Client: The target is an ABM domain-containing protein from the PVC group, possibly just one domain of it: MIEIKTIAEFRVKGDQTEAFRSMLAGALVETRSFEGYKGVDIFEDQEKSVFYELSNWGSHSDYDRYLAWRTEQGIGDLLGPMLGGGFPEGFGVRKFEKADI

The starting nanobody is: QVQLVESGGGLVQPGGSLRLSCAASGFDLFSALVGWFRQDPGKEREFVAALNWLLGYIAYADSVKGRFTISRDNAKNTLYLQMNNPKPEDTAVYYCARSSYLGAKLKEEDVDYWGQGTQVTVSS

Predicted starting complex, target first:
């Protein structure tokens, strides 16, 4: 199993940033309890209204299972009103394996 | 190691059908944004179709909507492109692709692995 880091990008509508922050804080409670979770840091580009969620997971499958669970719980309906372009257009994620340096 | 191997190309008559396959190894199609591009000699590659199974979305280029269908067989870890009612302008080398970015669109700049391509020729 190879530990990974994910960088999720949320392009939030300018007038929805406070609602998005509140939603994300609540959602992270569940994220922190999910199997394979290793950590999370949130960064914001306030000028562009973009949030970056940098999270660590025990494996690719751990993260994929988590994202599948979020999708089943209706993350698209929850995020759609808040994202520029809606969901999934305003969302994306990259996964990275730790380099051996 | 990640590999994508296309097959099923060939000559097809207008109004017929052809199914392309892309056998994936080294990763699970379930967890990937994958799809098809095509290219005529001397032209830029053109997006054809994409499947994001994890997020539940399928996308098609306007030029193929209603005629082509993208699908997968999870047990075989294989991606398909069903080409119905092909036209001469569909003649191209078809490439299977995987994105390094899980989002709504399969952009050529995000592709981290390509197949070697399979030729489709639609007779005039």
């Amino acid at each position: 199993m190879i530990e990974i880091k994910t960088i999720a990008e949320f392009r939030v509508k300018g007038d929805q940033t406070e609602a998005f922050r509140s939603m994300l804080a609540g959602a992270l409670v569940e994220t922190r309890s999910f199997e394979g979770y290793k950590g999370v840091d949130i960064f914001e580009d306030q000028e562009k209204s973009v949030f970056y969620e940098l999270s660590n997971w025990g494996s690719h499958s751990d993260y994929d299972r988590y994202l599948a669970w979020r999708t089943e719980q209706g993350i698209g309906d929850l995020l759609g009103p808040m994202l520029g372009g809606g969901f999934p257009e305003g969302f994306g994620v990259r996964k990275f394996e730790k380099a051996d340096i | 190691q990640v590999q994508l191997v296309e097959s099923g190309g060939g000559l097809v008559q207008p109004g017929g059908s052809l199914r392309l396959s892309c056998a994936a190894s080294g990763f699970d199609l379930f967890s990937a944004l994958v799809g098809w591009f095509r290219q005529d000699p001397g032209k830029e590659r053109e997006f054809v179709a994409a499947l994001n199974w994890l997020l539940g979305y399928i996308a098609y280029a306007d030029s193929v909507k209603g005629r082509f269908t993208i699908s997968r067989d999870n047990a075989k870890n294989t991606l398909y492109l069903q080409m119905n009612n092909p036209k001469p302008e569909d003649t191209a080398v078809y490439y299977c692709a995987r994105s390094s970015y899980l989002g709504a669109k399969l952009k050529e700049e995000d592709v981290d692995y390509w197949g070697q391509g399979t030729q489709v020729t639609v007779s005039s």

Consultant: All the structures and binding effects here are predictions, and they may be mistaken.

Client: Numbering each chain sequentially, the first step puts histidine in place of the binder's Ala104, a CDR3 residue resting against the target's Pro88 and Glu89. What happens?

Consultant: That is predicted to impair binding, and the complex has no reliably modelled arrangement. A ring may be too bulky beside this target loop. The starting design remains the baseline.

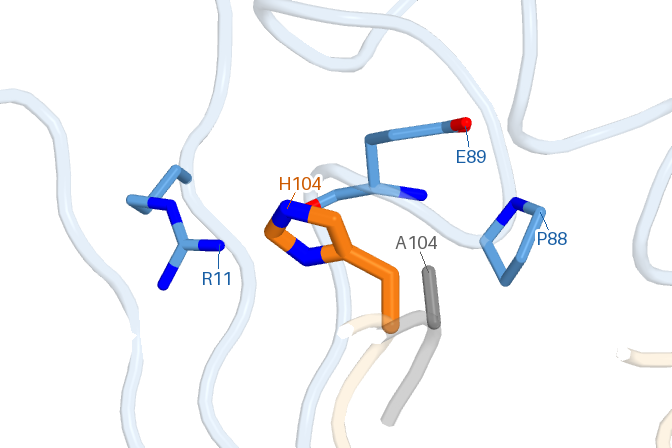
Histidine in place of Ala104, near the target's Arg11, Pro88 and Glu89, with the old side chain gray, the new one orange and target residues blue. Each close-up shows one of several predicted models, with close polar atoms joined by dashes; the text follows the consensus of the predictions, so the two can differ.

Client: What about tyrosine in place of Ala32, which sits in CDR1 without any consistent target contact?

Consultant: It is expected to enhance affinity greatly, and becomes the baseline. Tyr32 lies against the target's Lys95, probably covering surface that alanine cannot reach. Hydrogen bonds also appear from the binder's Ser31, Leu54 and Tyr101 to the target's Lys95, Thr71 and Arg11, respectively.

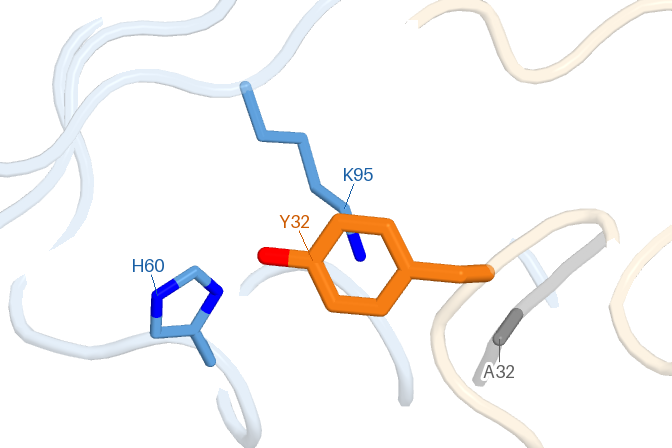
Tyrosine in place of Ala32, with the target's His60 and Lys95.

Client: Next come aspartate in place of Ser100 and valine in place of Leu102. In CDR3, the serine hydrogen-bonds to the target's Arg94, while the leucine touches its Val93 and bonds to it backbone to backbone.

Consultant: The pair is predicted to impair binding and is dropped. Asp100 makes a salt bridge to Arg94 instead of the hydrogen bonds, and Val102 keeps both links to Val93. Either replacement could be responsible.

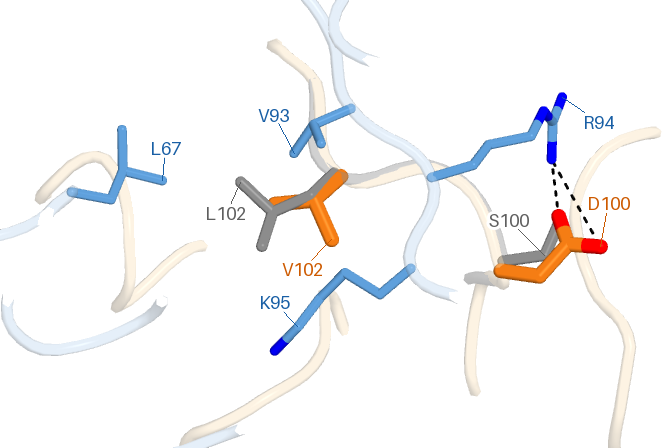
Aspartate in place of Ser100 and valine in place of Leu102, with the target's Val93 and Arg94.

Client: And alanine in place of Asn52, a CDR2 residue with no lasting hold on the target?

Consultant: This one is predicted to improve binding, so it joins the baseline. Ala52 makes no steady contact either, but the binder's Leu55 trades the target's Leu67 for Pro88, among other shifts. The benefit may come indirectly, through how CDR2 settles.

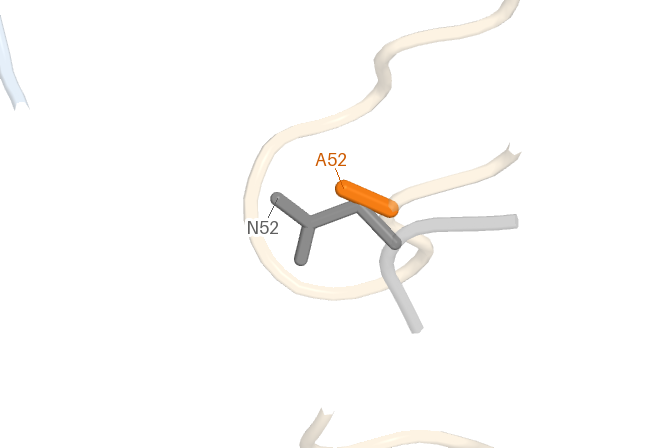
Alanine in place of Asn52, with no target residue near enough to show.

Client: The binder's Tyr101 lies over the target's Gly92 and Arg94. How does glutamine in place of Tyr101 fare?

Consultant: It is expected to reduce affinity sharply, and is discarded. The binder's placement becomes uncertain. A broad ring suits a strand left exposed by glycine, and flexible glutamine probably cannot cover it as well.

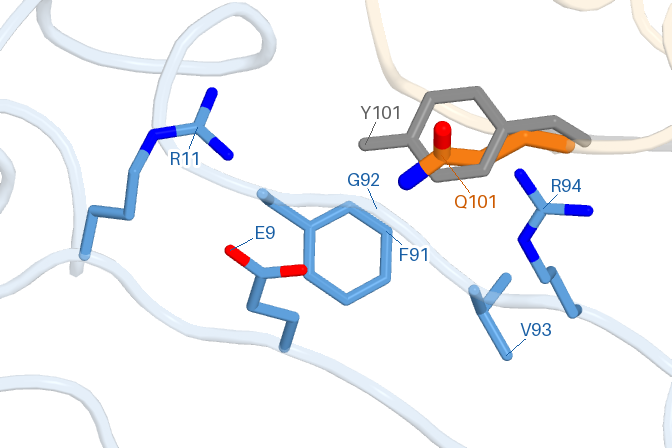
Glutamine in place of Tyr101, with the target's Gly92, Val93 and Arg94.

Client: Suppose we put arginine in place of Leu55, which nestles among the target's Phe87, Pro88 and Phe91.

Consultant: Binding is predicted to be severely impaired, so leucine stays. Arg55 leaves that cluster and only grazes the target's Thr71, while the binder's Leu54 loses its hold on Ala68 and Thr71. The nonpolar patch likely has no way to accommodate a charge.

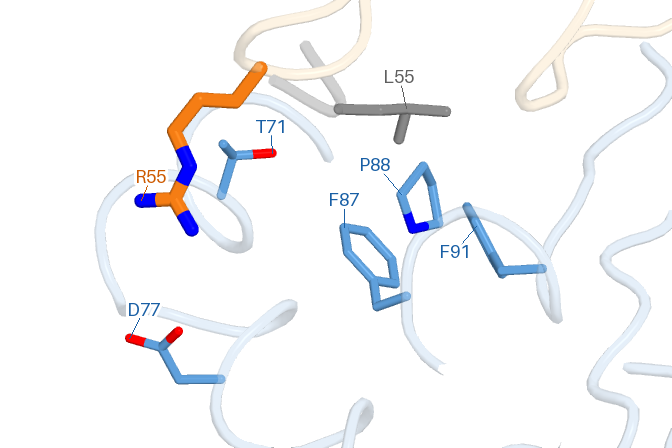
Arginine in place of Leu55, with the target's Thr71, Phe87, Pro88 and Phe91.

Client: Next door in CDR2, Gly56 has no regular contact with the target. What does arginine in place of Gly56 do?

Consultant: It is expected to enhance affinity and is carried forward. Arg56 leans on the target's Thr71 and forms a salt bridge with Glu72, and the binder's Leu55 regains Leu67. A long, positive side chain seems to suit this polar, acidic end of the helix.

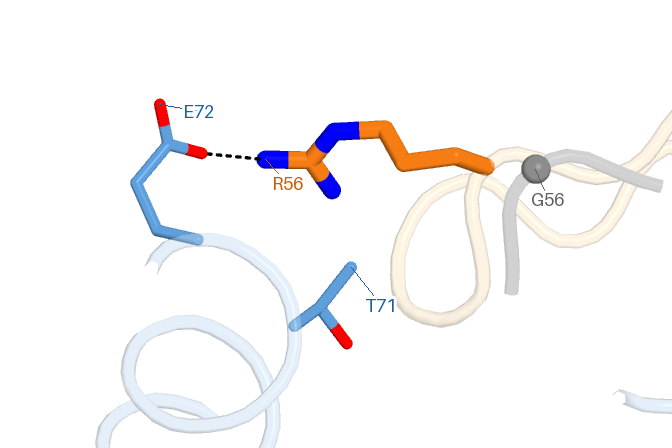
Arginine in place of Gly56, with the target's Thr71 and Glu72.

Client: The binder's Leu54 fits against Asp64, Leu67 and Ala68 on that helix, with a backbone hydrogen bond to Thr71. What about phenylalanine in place of Leu54?

Consultant: That is predicted to impair binding, and the baseline stands. Phe54 retains only Leu67, and the binder's Arg56 loses Thr71 and Glu72. The larger, rigid ring may push CDR2 out of position.

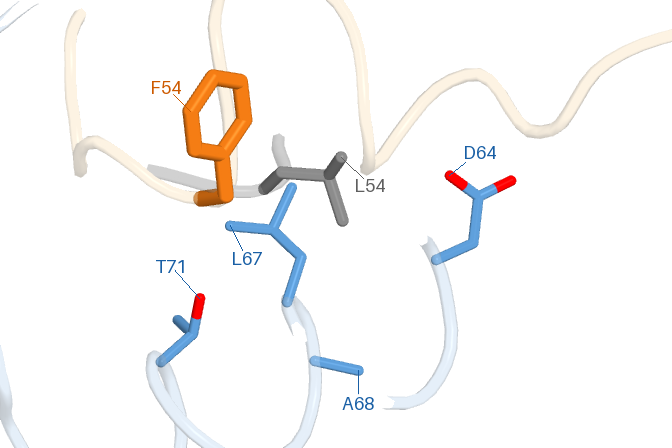
Phenylalanine in place of Leu54, with the target's Asp64, Leu67, Ala68 and Thr71.

Client: Now take asparagine in place of Phe30 and threonine in place of Ser100. The phenylalanine, in CDR1, has no stable target contact; the serine hydrogen-bonds to the target's Arg94.

Consultant: Together they are predicted to improve binding, and both enter the baseline. Asn30 has no stable contact either, Thr100 keeps the bond, and the binder's Tyr101 gains a hydrogen bond to the backbone of the target's Phe91. Branched threonine might steady CDR3, but neither replacement can be credited alone.

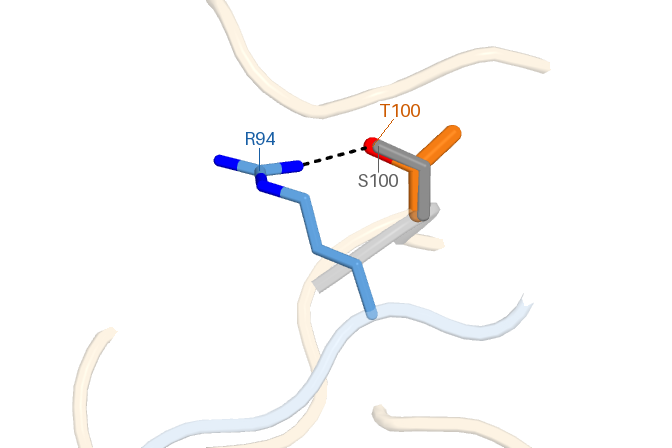
Threonine in place of Ser100, with the target's Arg94.

Client: How about glycine in place of Leu102, which meets the target's Val93 through both side chain and backbone?

Consultant: Expect a large reduction in affinity; the replacement is not kept. The backbone bond survives, but the packing on Val93 goes, and the binder's Leu55 loses the target's Leu67 and Phe91. Nonpolar bulk here probably helps seat the neighboring loop too.

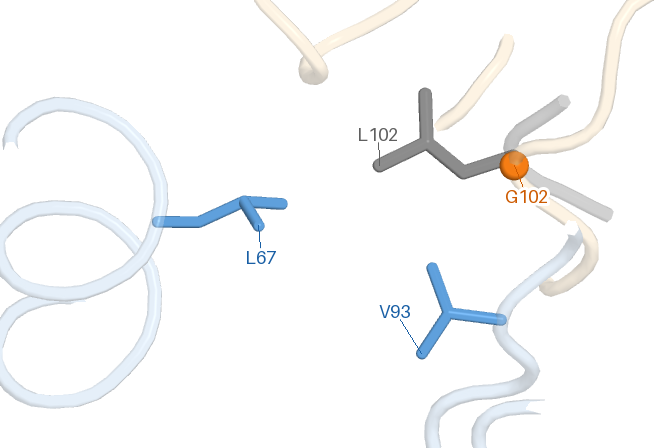
Glycine in place of Leu102, with the target's Leu67 and Val93.

Client: And glycine in place of Asp110, the CDR3 residue that forms a salt bridge with the target's Arg94?

Consultant: It is expected to reduce affinity, so aspartate remains. Gly110 has no steady target contact, and the lost charge pairing is the likely cost.

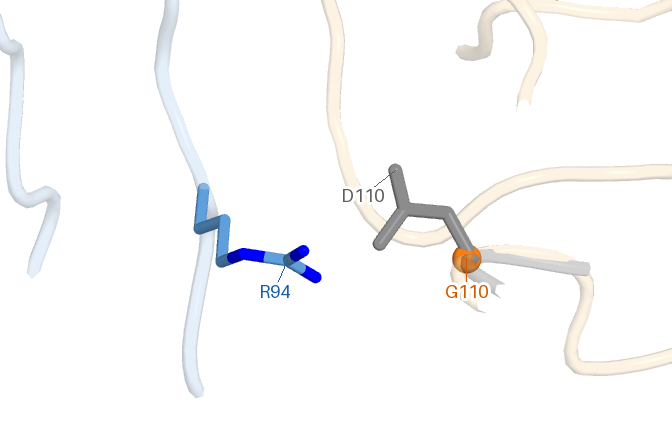
Glycine in place of Asp110, with the target's Arg94.

Client: What follows from lysine in place of Leu54, which still holds the target's Asp64, Leu67, Ala68 and Thr71?

Consultant: It is predicted to impair binding strongly, and is set aside. Lys54 keeps those contacts, so they explain little. Its charge may be costly to bury beside Leu67 and Ala68. Elsewhere, the binder's Tyr57 loses a hydrogen bond to the target's Glu89.

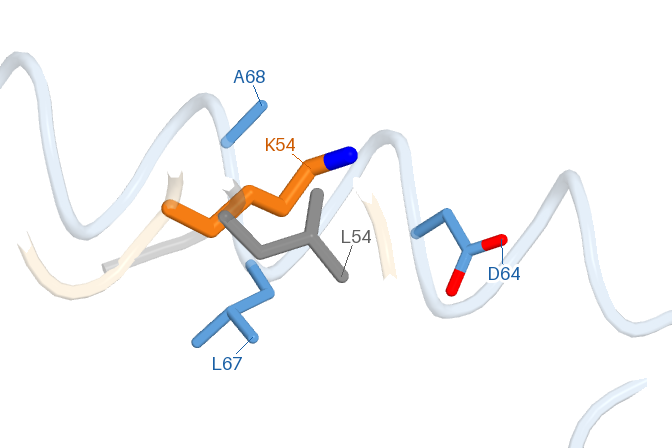
Lysine in place of Leu54, with the target's Asp64, Leu67 and Ala68.

Client: Another step combines proline in place of Leu54, against that same helix, with arginine in place of Tyr101, which covers the target's Gly92 and Arg94 and bonds to Phe91.

Consultant: Affinity is expected to be greatly reduced, and neither is kept. Pro54 loses the target's Asp64 and Ala68. Arg101 exchanges the Phe91 bond for a salt bridge to the target's Glu9, but sits near its positive Arg11. Poorer packing, repulsion or both could be at work.

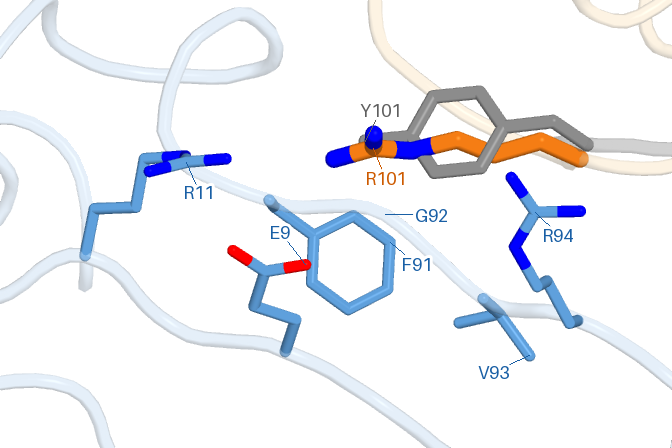
Arginine in place of Tyr101, with the target's Glu9, Arg11, Gly92 and Arg94.

Client: What of histidine in place of Tyr32 with isoleucine in place of Arg56? In this baseline, the tyrosine just brushes the target's His60, and the arginine rests on Thr71.

Consultant: The combination is predicted to impair binding, leaving the baseline unchanged. His32 has no steady contact, while Ile56 still meets Thr71. Such small contact changes do not explain the result or single out either replacement.

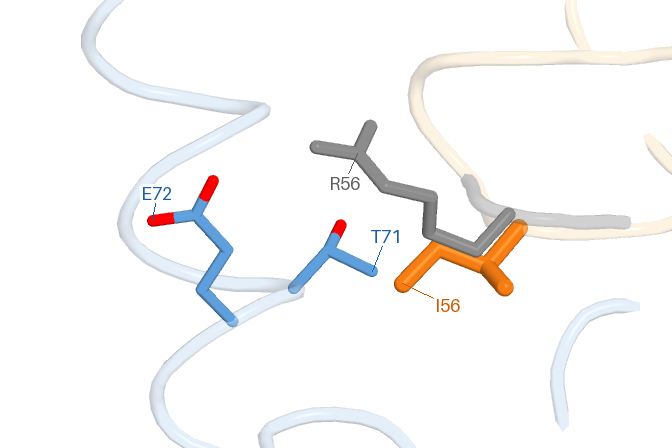
Isoleucine in place of Arg56, with the target's Thr71 and Glu72.

Client: And proline in place of Arg56, at that contact with the target's Thr71?

Consultant: That is expected to reduce affinity, so arginine stays. Pro56 hardly reaches Thr71, and the binder's Leu55 and Tyr57 lose their links to the target's Leu67 and Glu89, respectively. Proline's constrained backbone may reshape the loop.

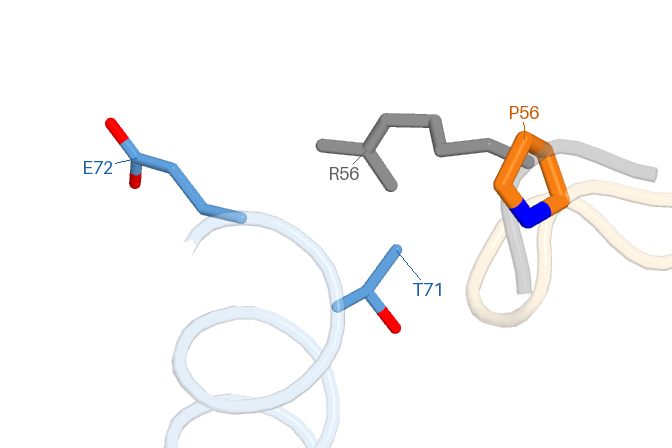
Proline in place of Arg56, with the target's Thr71 and Glu72.

Client: What does proline in place of Leu54 do by itself, where leucine spans the target's Asp64, Leu67 and Ala68?

Consultant: It is predicted to impair binding heavily and is not adopted. Pro54 keeps the backbone bond to the target's Thr71 but misses Ala68, and the binder's Tyr57 and Tyr101 lose hydrogen bonds. Leucine's shape appears to matter. Proline alone could account for the earlier result with Arg101.

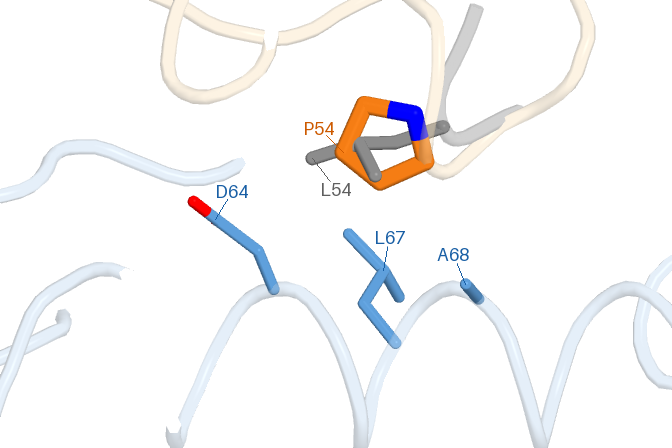
Proline in place of Leu54, with the target's Asp64, Leu67 and Ala68.

Client: Consider aspartate in place of Ser31 and asparagine in place of Asp110. The serine hydrogen-bonds to the target's Asp64 and, through its backbone, Lys95; Asp110 pairs with the target's Arg94.

Consultant: A steep reduction in affinity is expected, and both are dropped. Asp31 loses those bonds and brings negative charge beside Asp64, while Asn110 offers Arg94 only a hydrogen bond. Both plausibly hurt, though their shares are unknown.

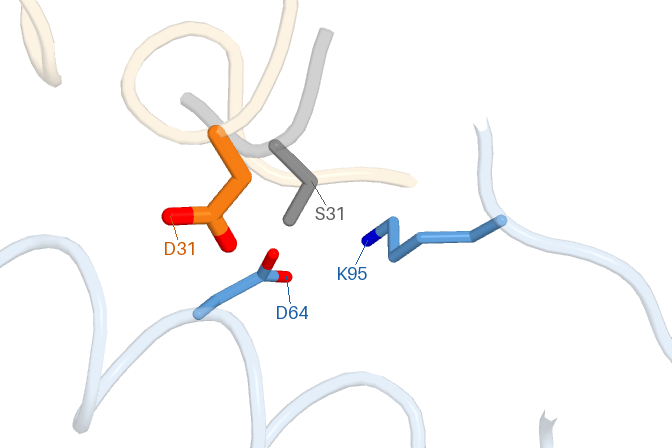
Aspartate in place of Ser31, with the target's Asp64 and Lys95.

Client: How does valine in place of Leu55 fare, given that leucine now touches the target's Leu67 and Phe91?

Consultant: It is predicted to impair binding, so the baseline holds. Val55 contacts the target's Phe87, Pro88 and Phe91 but not Leu67, and the binder's Ser31 and Tyr57 each lose a hydrogen bond. Valine is nonpolar but perhaps too short to bridge helix and strand.

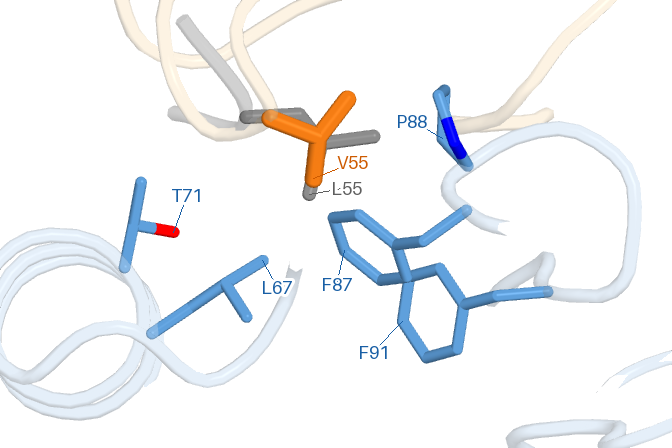
Valine in place of Leu55, with the target's Leu67, Phe87, Pro88 and Phe91.

Client: And isoleucine in place of Leu102 with glycine in place of Ala104? The leucine holds the target's Val93, and the alanine its Pro88 and Glu89.

Consultant: Predicted binding is essentially unchanged, and the baseline is retained. Ile102 keeps both links to Val93 and adds the target's Lys95, whereas Gly104 only skims Pro88, Glu89 and Phe91. Both may be tolerated, or a gain may offset a loss.

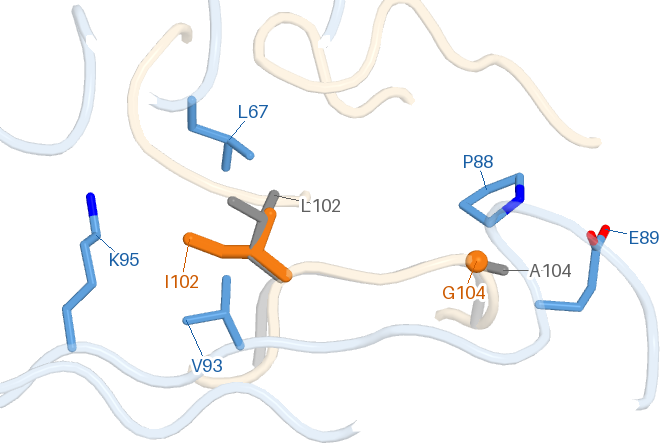
Isoleucine in place of Leu102 and glycine in place of Ala104, with the target's Pro88, Glu89, Val93 and Lys95.

Client: Which design comes out best overall?

Consultant: The one carrying Asn30, Tyr32, Ala52, Arg56 and Thr100. Its interface is confidently modelled, and it is expected to enhance affinity greatly over the start: QVQLVESGGGLVQPGGSLRLSCAASGFDLNSYLVGWFRQDPGKEREFVAALAWLLRYIAYADSVKGRFTISRDNAKNTLYLQMNNPKPEDTAVYYCARSTYLGAKLKEEDVDYWGQGTQVTVSS

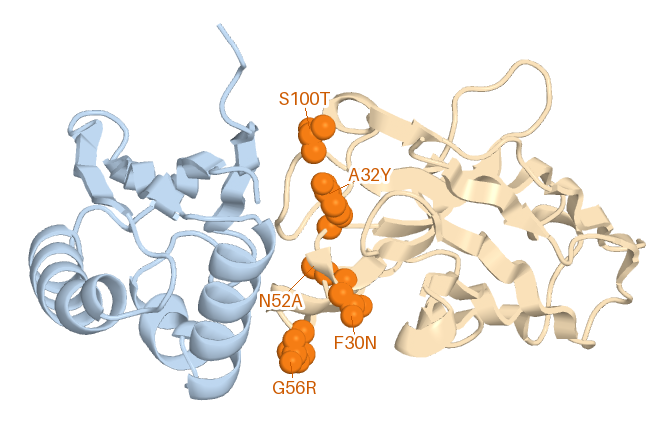
The whole final complex, with the target pale blue, the binder pale orange and side chains that differ from the start as orange spheres.

Client: So what does this target want from a binder?

Consultant: In CDR2, the predictions favor leucines at 54 and 55, covering the target's Leu67, Ala68 and Phe91, with arginine at 56 beside Thr71 and Tyr57 reaching Pro88 and Glu89. A small alanine at 52 seems to help indirectly.

In CDR3, they favor tyrosine at 101 over the target's Gly92, a leucine-sized nonpolar residue at 102 pairing with Val93, and a small residue at 104. The target's Arg94 is best met by a hydroxyl at 100 and aspartate at 110. In CDR1, they favor serine at 31 facing the target's Asp64, and tyrosine at 32, although its direct contact fades in later models.

They disfavor positive charge at 54 or 55, phenylalanine at 54, valine at 55, proline at 54 or 56, glutamine at 101, glycine at 102 or 110, histidine at 104, and probably a negative charge facing the target's Asp64.